A tyrosine on a strand of a bacterial CYTH domain-containing protein is the landmark of this binding site. Around it, the target's strands present a second tyrosine and several aliphatic side chains, while a neighbouring helix adds methionine, leucine and glutamates.

The target sequence is: MEIERKFLVLNDDFKAKATAVHNIIQAYLVADERCTVRIRLCNDEAYLTIKGKTNEGGLSRSEYEYSVPFEEAKEMLTLCLPGYIMKQRYCVPHKGHVWEVDVFEGRHKGLVIAEVELATEDESIELPDWIGNEVTGDKRYYNSFIAGIQK

The starting design, a 64-residue minibinder, is: MRRRSERELRRLRRRAVARVQAAGDRFLDEFLASGEGDEATVRAAVARHQIISQLIRNAIEILR

Here is the predicted structure of the unmutated complex.
């Protein structure tokens, strides 16, 4: 199960505070309410992720992720639905949590979304001062929507 | 430059997803053969594999 909150950001201050930056390219073999199958290249590693149906609360869904050989993943990407996402992910520790700040590239250049994963739905967090409005649950900021494969 | 037909792309996507099933089958077989884990752990691994297998079948059906 994955529990996360999503936010817009106010500025680029997170970049100086990041401890890691990952280059991500991803796309979808399957994009359906019942099941998504995502291929992701992350630096020189590759993953395939299968997600089941989102629960009625909209906050969690089953998720199963596998490492795959990088060259096989590149082949799979050529088969994916149109609509690649290209982004840099900054990993930013803050007050006991690690924030993942995605700076989108290509046709979504200018979009920046911050996420933080929680252990429970009611876990409290201290927001960094570069965090803006919360957009948790707003489907316009889901990766599948940004990729253009869900309405 | 040649472009694949929609029917051919769906077939290739089904094959790509089916590779995940084969990997999952190998993992479970190796886990069971290792003799590691108590009965509860083995039962959980089999149940997880069954759930993943059903999701894979759903994905393949969507791609038909």
């Amino acid at each position: 199960m994955e529990i996360e909150r999503k936010f817009l950001v106010l500025n680029d201050d997170f970049k100086a505070k990041a401890t890691a930056v990952h280059n991500i390219i991803q796309a979808y073999l399957v994009a359906d309410e019942r099941c998504t199958v995502r291929i992701r290249l992350c630096n020189d590693e590759a993953y395939l992720t299968i997600k089941g149906k989102t629960n009625e609360g909209g906050l969690s869904r089953s998720e199963y992720e596998y490492s795959v050989p990088f060259e096989e993943a590149k082949e799979m990407l050529t088969l994916c639905l149109p609509g690649y996402i290209m982004k840099q992910r900054y990993c930013v520790p803050h007050k006991g949590h690690v924030w993942e700040v995605d700076v989108f590239e290509g046709r979504h250049k200018g979009l920046v979304i911050a996420e933080v994963e929680l252990a429970t739905e009611d876990e409290s967090i201290e927001l960094p001062d570069w965090i803006g409005n919360e957009v948790t649950g707003d489907k316009r900021y889901y990766n599948s929507f940004i990729a253009g494969i869900q309405k | 430059m040649r472009r694949r037909s929609e029917r051919e792309l769906r077939r290739l996507r089904r094959r790509a997803v089916a590779r995940v099933q084969a990997a999952g089958d190998r993992f479970l077989d190796e886990f069971l053969a290792s003799g590691e884990g108590d009965e509860a752990t083995v039962r959980a691994a089999v149940a997880r594999h069954q759930i993943i297998s059903q999701l894979i079948r759903n994905a393949i059906e969507i791609l038909r």

The binder's first helix lies mainly against the target's helix and nearby strand residues, and its second runs over the strands, including the landmark, Tyr64. All structures and binding changes here are computed predictions, not experimental observations. Each variant is made from the current lead, the best design so far, and compared with it.

What does Leu12Glu/Ile51Pro/Leu55Ala do to the starting design? Binder Leu12, in the first helix, rests on target Leu79; in the second, Ile51 meets target Tyr64, and Leu55 meets target Ile50 and Tyr64. Computed binding goes down sharply, and no reliable pose emerges. Added charge, a helix-breaking proline and a shortened hydrophobic side chain could each contribute.

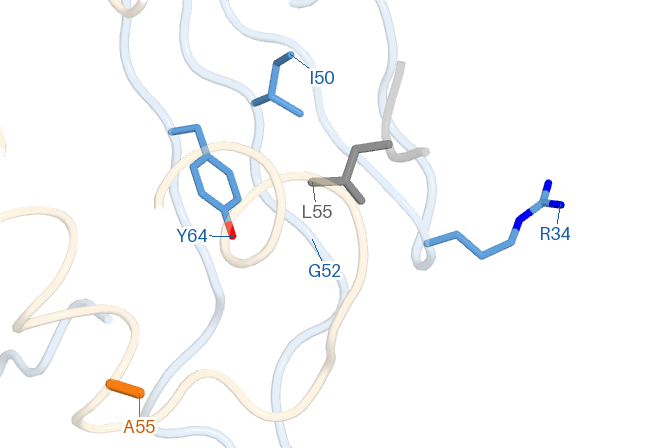
Leu55Ala is overlaid on the earlier pose near target Arg34, Ile50, Gly52 and Tyr64, with the old side chain gray, the new one orange and target residues blue. Dashes in these pictures mark polar contacts in a single prediction; the description keeps to bonds found in a majority of the models.

How does Val20Lys fare on its own? This valine in the binder's first helix sits against target Leu48 and Tyr66. The result is a large predicted loss, with the binder's placement left uncertain. Lysine probably gives up the valine's compact hydrophobic fit without finding enough in return.

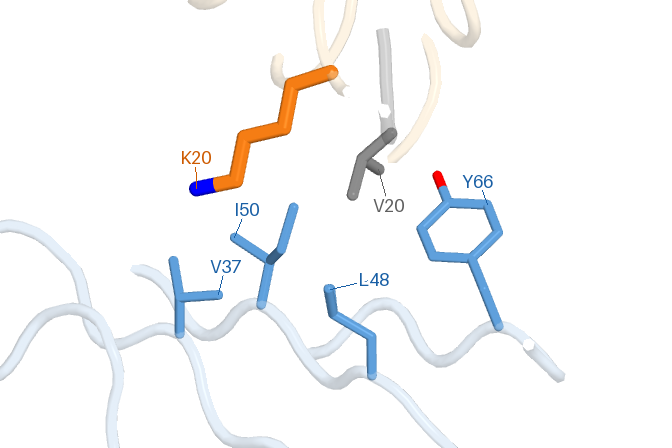
Val20Lys is laid onto the earlier pose beside target Val37, Leu48, Ile50 and Tyr66.

What happens with Leu12Trp/Ala59Gly? Binder Leu12 touches target Leu79, while Ala59, in the second helix, only grazes target Val30, Cys35 and Val37. Computed binding goes far down, and the complex has no dependable arrangement. Tryptophan may be too bulky, or glycine may loosen the helix; the pair cannot tell us which.

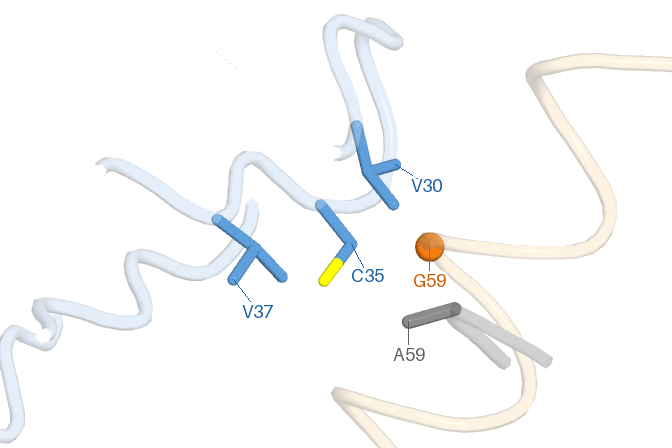
Ala59Gly appears on the earlier pose with target Val30, Cys35 and Val37.

Where does Arg13Pro/Arg19Lys/Ile52Arg take the design? Binder Arg13 lies against target Leu29 and Leu79 and hydrogen-bonds to the latter's backbone. Binder Arg19 brushes target Glu72, Glu75 and Met76, and binder Ile52 contacts target Tyr64 and Tyr66. The predicted loss is large, leaving no trustworthy contacts to read. Proline cannot supply arginine's hydrogen bond and tends to disrupt helices, though the other edits may share the blame.

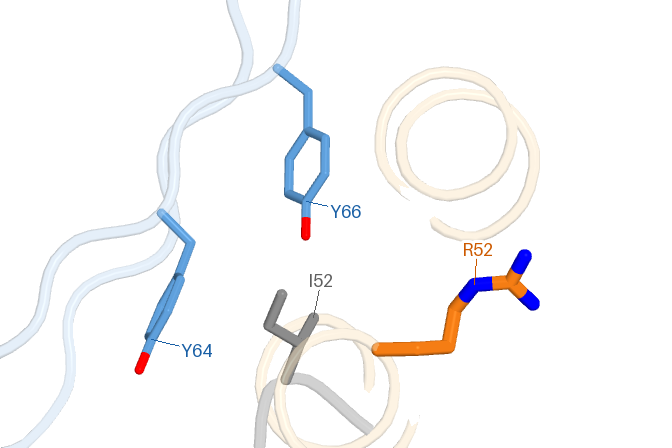
Ile52Arg is superimposed on the earlier pose next to target Tyr64 and Tyr66.

What comes of Ile51Trp, which puts a large ring in place of the binder isoleucine touching target Tyr64? Computed binding is about unchanged, so the start remains the current lead. The tryptophan settles against target Ser62 instead, while binder Ile52 loses target Tyr66 and binder Leu55 loses target Tyr64. The new contact may simply offset those surrendered.

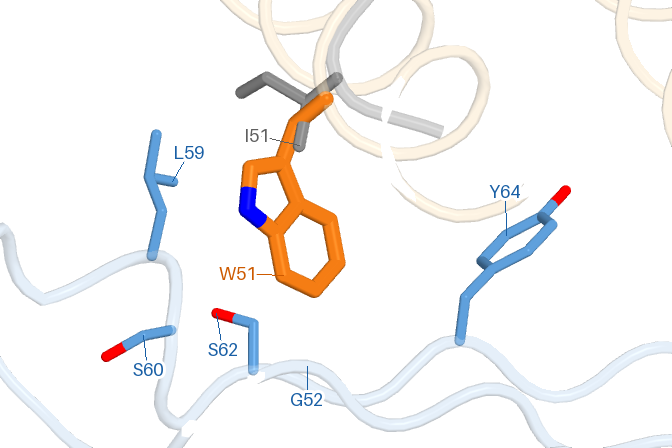
Ile51Trp is shown with target Gly52, Leu59, Ser60, Ser62 and Tyr64.

And what of Ile52Tyr, next door, where the binder's isoleucine contacts target Tyr64 and Tyr66? There is no clear predicted gain or loss, and the edit is not kept. The new ring retains both partners and adds target Ile50, but binder Val20 loses its contact with target Tyr66, which suggests another even trade.

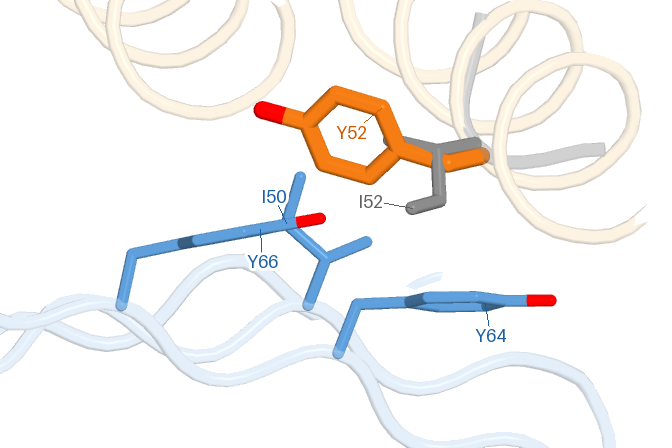
Ile52Tyr is drawn among target Ile50, Tyr64 and Tyr66.

How does the design respond to Phe27Glu/Ile51Gly? Binder Phe27, in the first helix, has no steady target contact, and Ile51 leans on target Tyr64. Computed binding goes up, and this variant becomes the current lead. The new Glu27 only skims target Tyr66, and Gly51 hardly reaches target Tyr64. These contacts do not explain the gain, and neither edit can be credited separately.

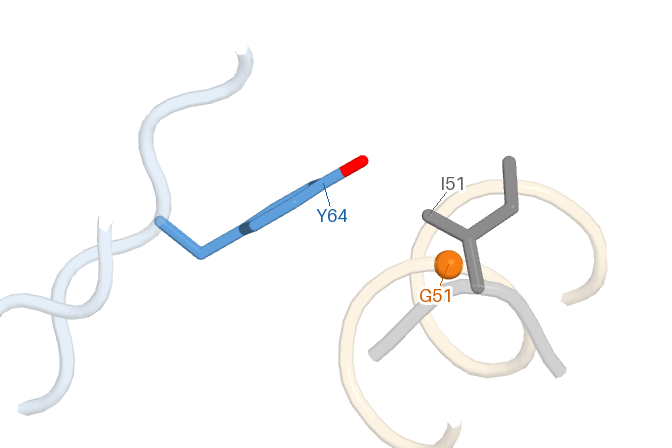
Ile51Gly is shown beside target Tyr64.

What follows from Arg48Gln/Ile62Val? In the binder's second helix, Arg48 lies on target Tyr64, and Ile62 meets target Val30, Asp32 and Arg34. A predicted loss follows, and both edits are dropped. Glutamine keeps the tyrosine contact, but valine no longer reaches target Arg34. The shorter reach may be responsible, as may the removal of arginine's charge.

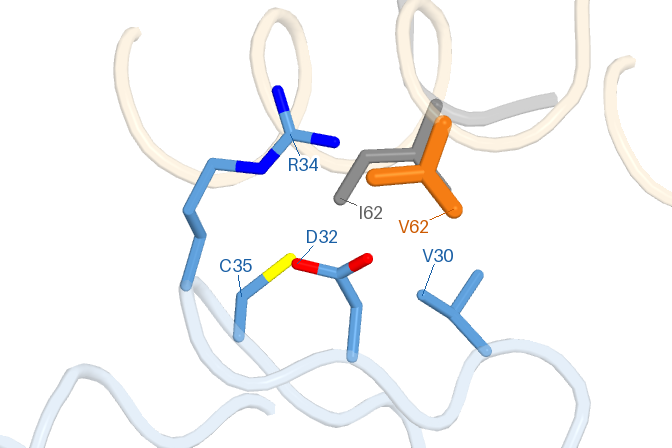
Ile62Val is seen with target Val30, Asp32, Arg34 and Cys35.

What is the effect of Arg48Asn/Ala59Asp? Binder Arg48 contacts target Tyr64, and binder Ala59 sits just within reach of target Val30, Cys35 and Val37. Computed binding goes down steeply, with no convincing pose. Aspartate plausibly pays a price for bringing charge to that nonpolar patch, and asparagine may be too short to cover the tyrosine.

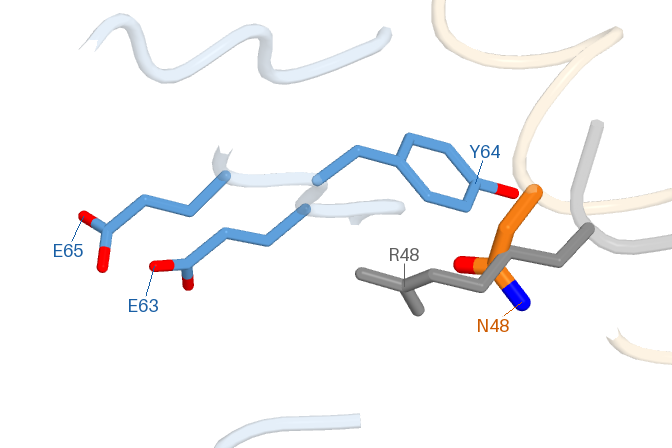
Arg48Asn is placed on the earlier pose near target Glu63, Tyr64 and Glu65.

What does Val17Leu change, given that this valine in the binder's first helix only grazes target Leu29? It brings a predicted gain and joins Glu27 and Gly51 in the current lead. The leucine nestles against target Leu29 and Val37. Elsewhere, binder Arg48 gains a hydrogen bond to the backbone of target Glu65, and binder Leu55 gains contact with target Lys51. The longer side chain probably fills a hydrophobic gap, and may help seat the second helix too.

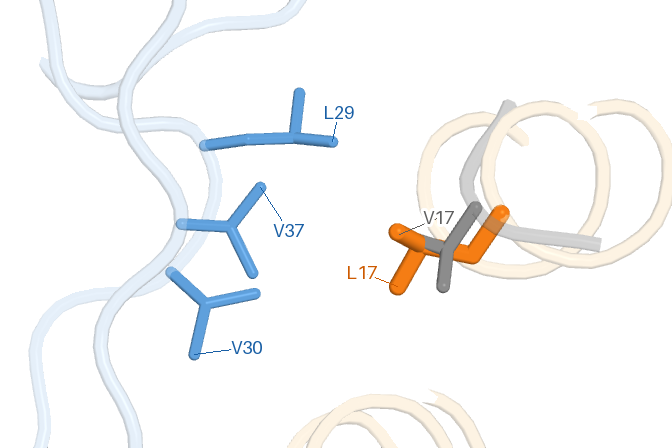
Val17Leu is shown with target Leu29, Val30 and Val37.

How does Arg19Ser/Leu55Gln/Ile62Gln compare? In the current lead, Arg19 forms a salt bridge with target Glu75, Leu55 touches target Ile50, Lys51, Gly52 and Tyr64, and Ile62 touches target Val30, Asp32 and Arg34. The variant suffers a large predicted loss and cannot be placed with confidence. Removing a charge pair while making two hydrophobic side chains polar likely weakens several parts of the interface at once.

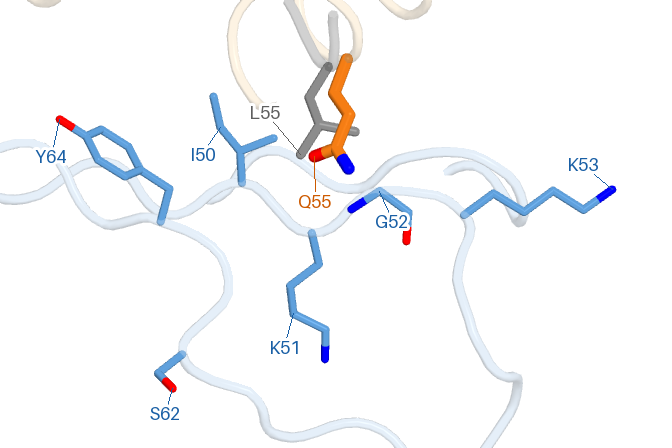
Leu55Gln is drawn with target residues including Ile50, Lys51, Gly52 and Tyr64.

Which way does Leu9Ala/Arg13Asn move the prediction? Binder Leu9, early in the first helix, lightly touches target Leu79, whose backbone accepts the hydrogen bond from binder Arg13; that arginine also lies against target Leu29 and Leu79. Computed binding goes down a long way, and the pose is unresolved. Asparagine can donate hydrogen bonds but probably lacks the reach, and the smaller alanine may add to the cost.

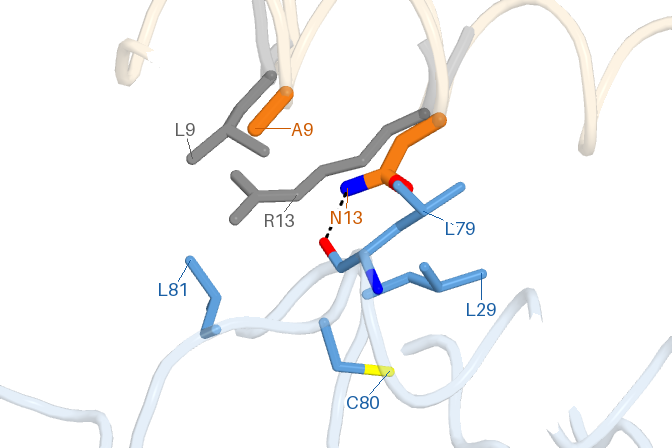
Leu9Ala/Arg13Asn appears with target Leu29, Leu79, Cys80 and Leu81.

What about the aromatic pair Arg13Phe/Ile52Phe? Binder Arg13 has the same packing and backbone bond, while Ile52 now rests on target Tyr64. The answer is a large predicted loss, without a reliable pose. Since the similar tyrosine is tolerated at binder position 52 in the starting design, suspicion falls more on position 13, where phenylalanine offers no side-chain hydrogen bond, though neither edit is isolated.

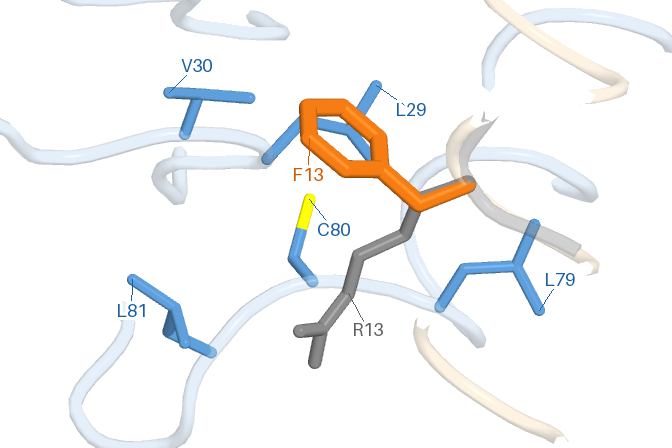
Arg13Phe is overlaid on the earlier pose near target Leu29, Val30, Leu79, Cys80 and Leu81.

What results from Leu9Phe/Val20Arg/Gly51Met? Binder Leu9 and Gly51 make only glancing contact with target Leu79 and Tyr64, respectively, and binder Val20 now sits against target Tyr66 and Met76. Computed binding goes up, and all three edits enter the current lead. Phe9 presses on target Leu79 and Met51 on target Tyr64, although binder Leu55 loses target Gly52. Arg20 lies along target Val68, Glu72 and Met76, forming a salt bridge with the glutamate. Arginine's longer reach and flat charged tip may achieve what lysine does not, but the surrounding binder also differs, so no single edit earns the credit.

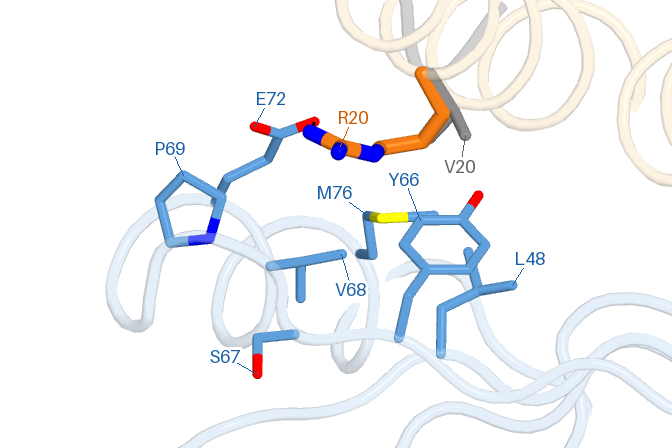
Val20Arg is shown with target residues including Tyr66, Val68, Glu72 and Met76.

How does Arg20Gln/Leu55Phe/Ile56Val turn out? Binder Arg20 holds its salt bridge to target Glu72, Leu55 contacts target Ile50, Lys51 and Tyr64, and Ile56 brushes target Ile50 and Tyr66. Computed binding goes down heavily, and no clear pose remains. Glutamine cannot form the salt bridge, and the other edits may spoil the fit over the strands.

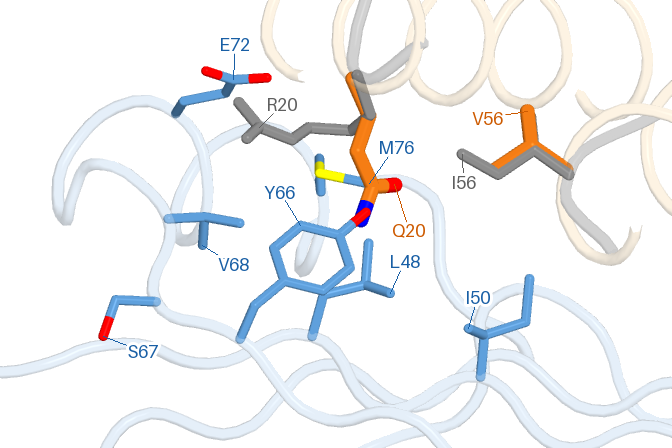
Arg20Gln/Ile56Val is laid onto the earlier pose near target Ile50, Tyr66, Val68, Glu72 and Met76.

What happens when Arg13Met/Arg20Phe makes two binder arginines hydrophobic? Arg13 touches target Leu29 and bonds to the backbone of target Leu79, while Arg20 engages target Val68, Glu72 and Met76. A large predicted loss results, and the new contacts are uncertain. Neither replacement can reproduce arginine's polar interactions, suggesting that hydrophobic bulk is insufficient at one or both positions.

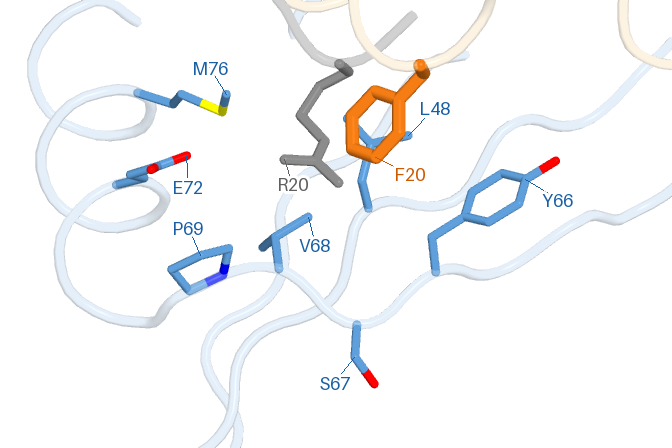
Arg20Phe is drawn near target Tyr66, Val68, Glu72 and Met76.

What does Arg20Glu do by itself, replacing the binder arginine that lies on target Val68 and Met76 and pairs with target Glu72? Computed binding goes far down, with no dependable pose, and the current lead stands. The likely cause is that a salt bridge gives way to repulsion between glutamates, with less side chain available for packing.

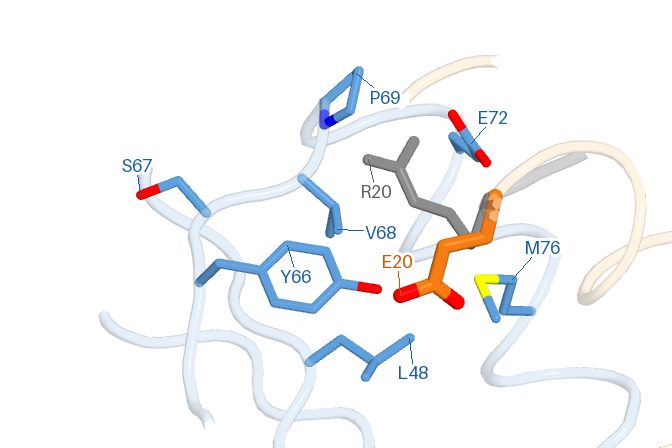
Arg20Glu is superimposed on the earlier pose beside target Tyr66, Val68, Glu72 and Met76.

The best design overall carries Leu9Phe/Val17Leu/Val20Arg/Phe27Glu/Ile51Met relative to the start, with a large predicted gain and a confidently modelled interface.

Its sequence is: MRRRSEREFRRLRRRALARRQAAGDRELDEFLASGEGDEATVRAAVARHQMISQLIRNAIEILR

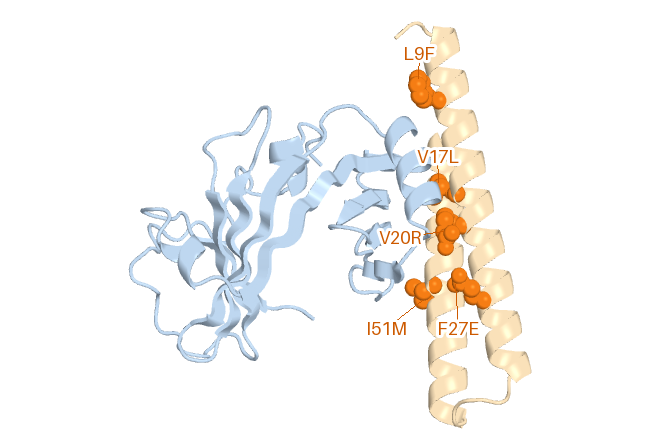
The whole final complex shows the target in pale blue and the binder in pale orange, with side chains that differ from the start as orange spheres.

Against this target, the predictions favor hydrophobic packing supported by well-placed arginines. On the binder's first helix, that means Phe9 and Leu12 against target Leu79, a small Ala16 against target Met76, and Leu17 reaching target Leu29 and Val37, the only gain traced to a single edit. They also favor binder Arg13 for its hydrogen bond to the backbone of target Leu79, and binder Arg19 and Arg20 facing the acidic patch of target Glu72 and Glu75.

On the second helix, the favored design gathers Arg48, Met51, Ile52 and Leu55 around target Tyr64, while the hydrophobic Ile62 and Leu63 cover target Val30. Binder position 51 accepts very different sizes, and position 52 accepts tyrosine. The clearest choices to avoid are glutamate at binder position 20 and, at least in the starting design, lysine there. Less directly, because those edits come in groups, the predictions discourage prolines in the helices, replacing binder Arg13 or Leu55, shortening Ile62 and placing an acid at binder position 59.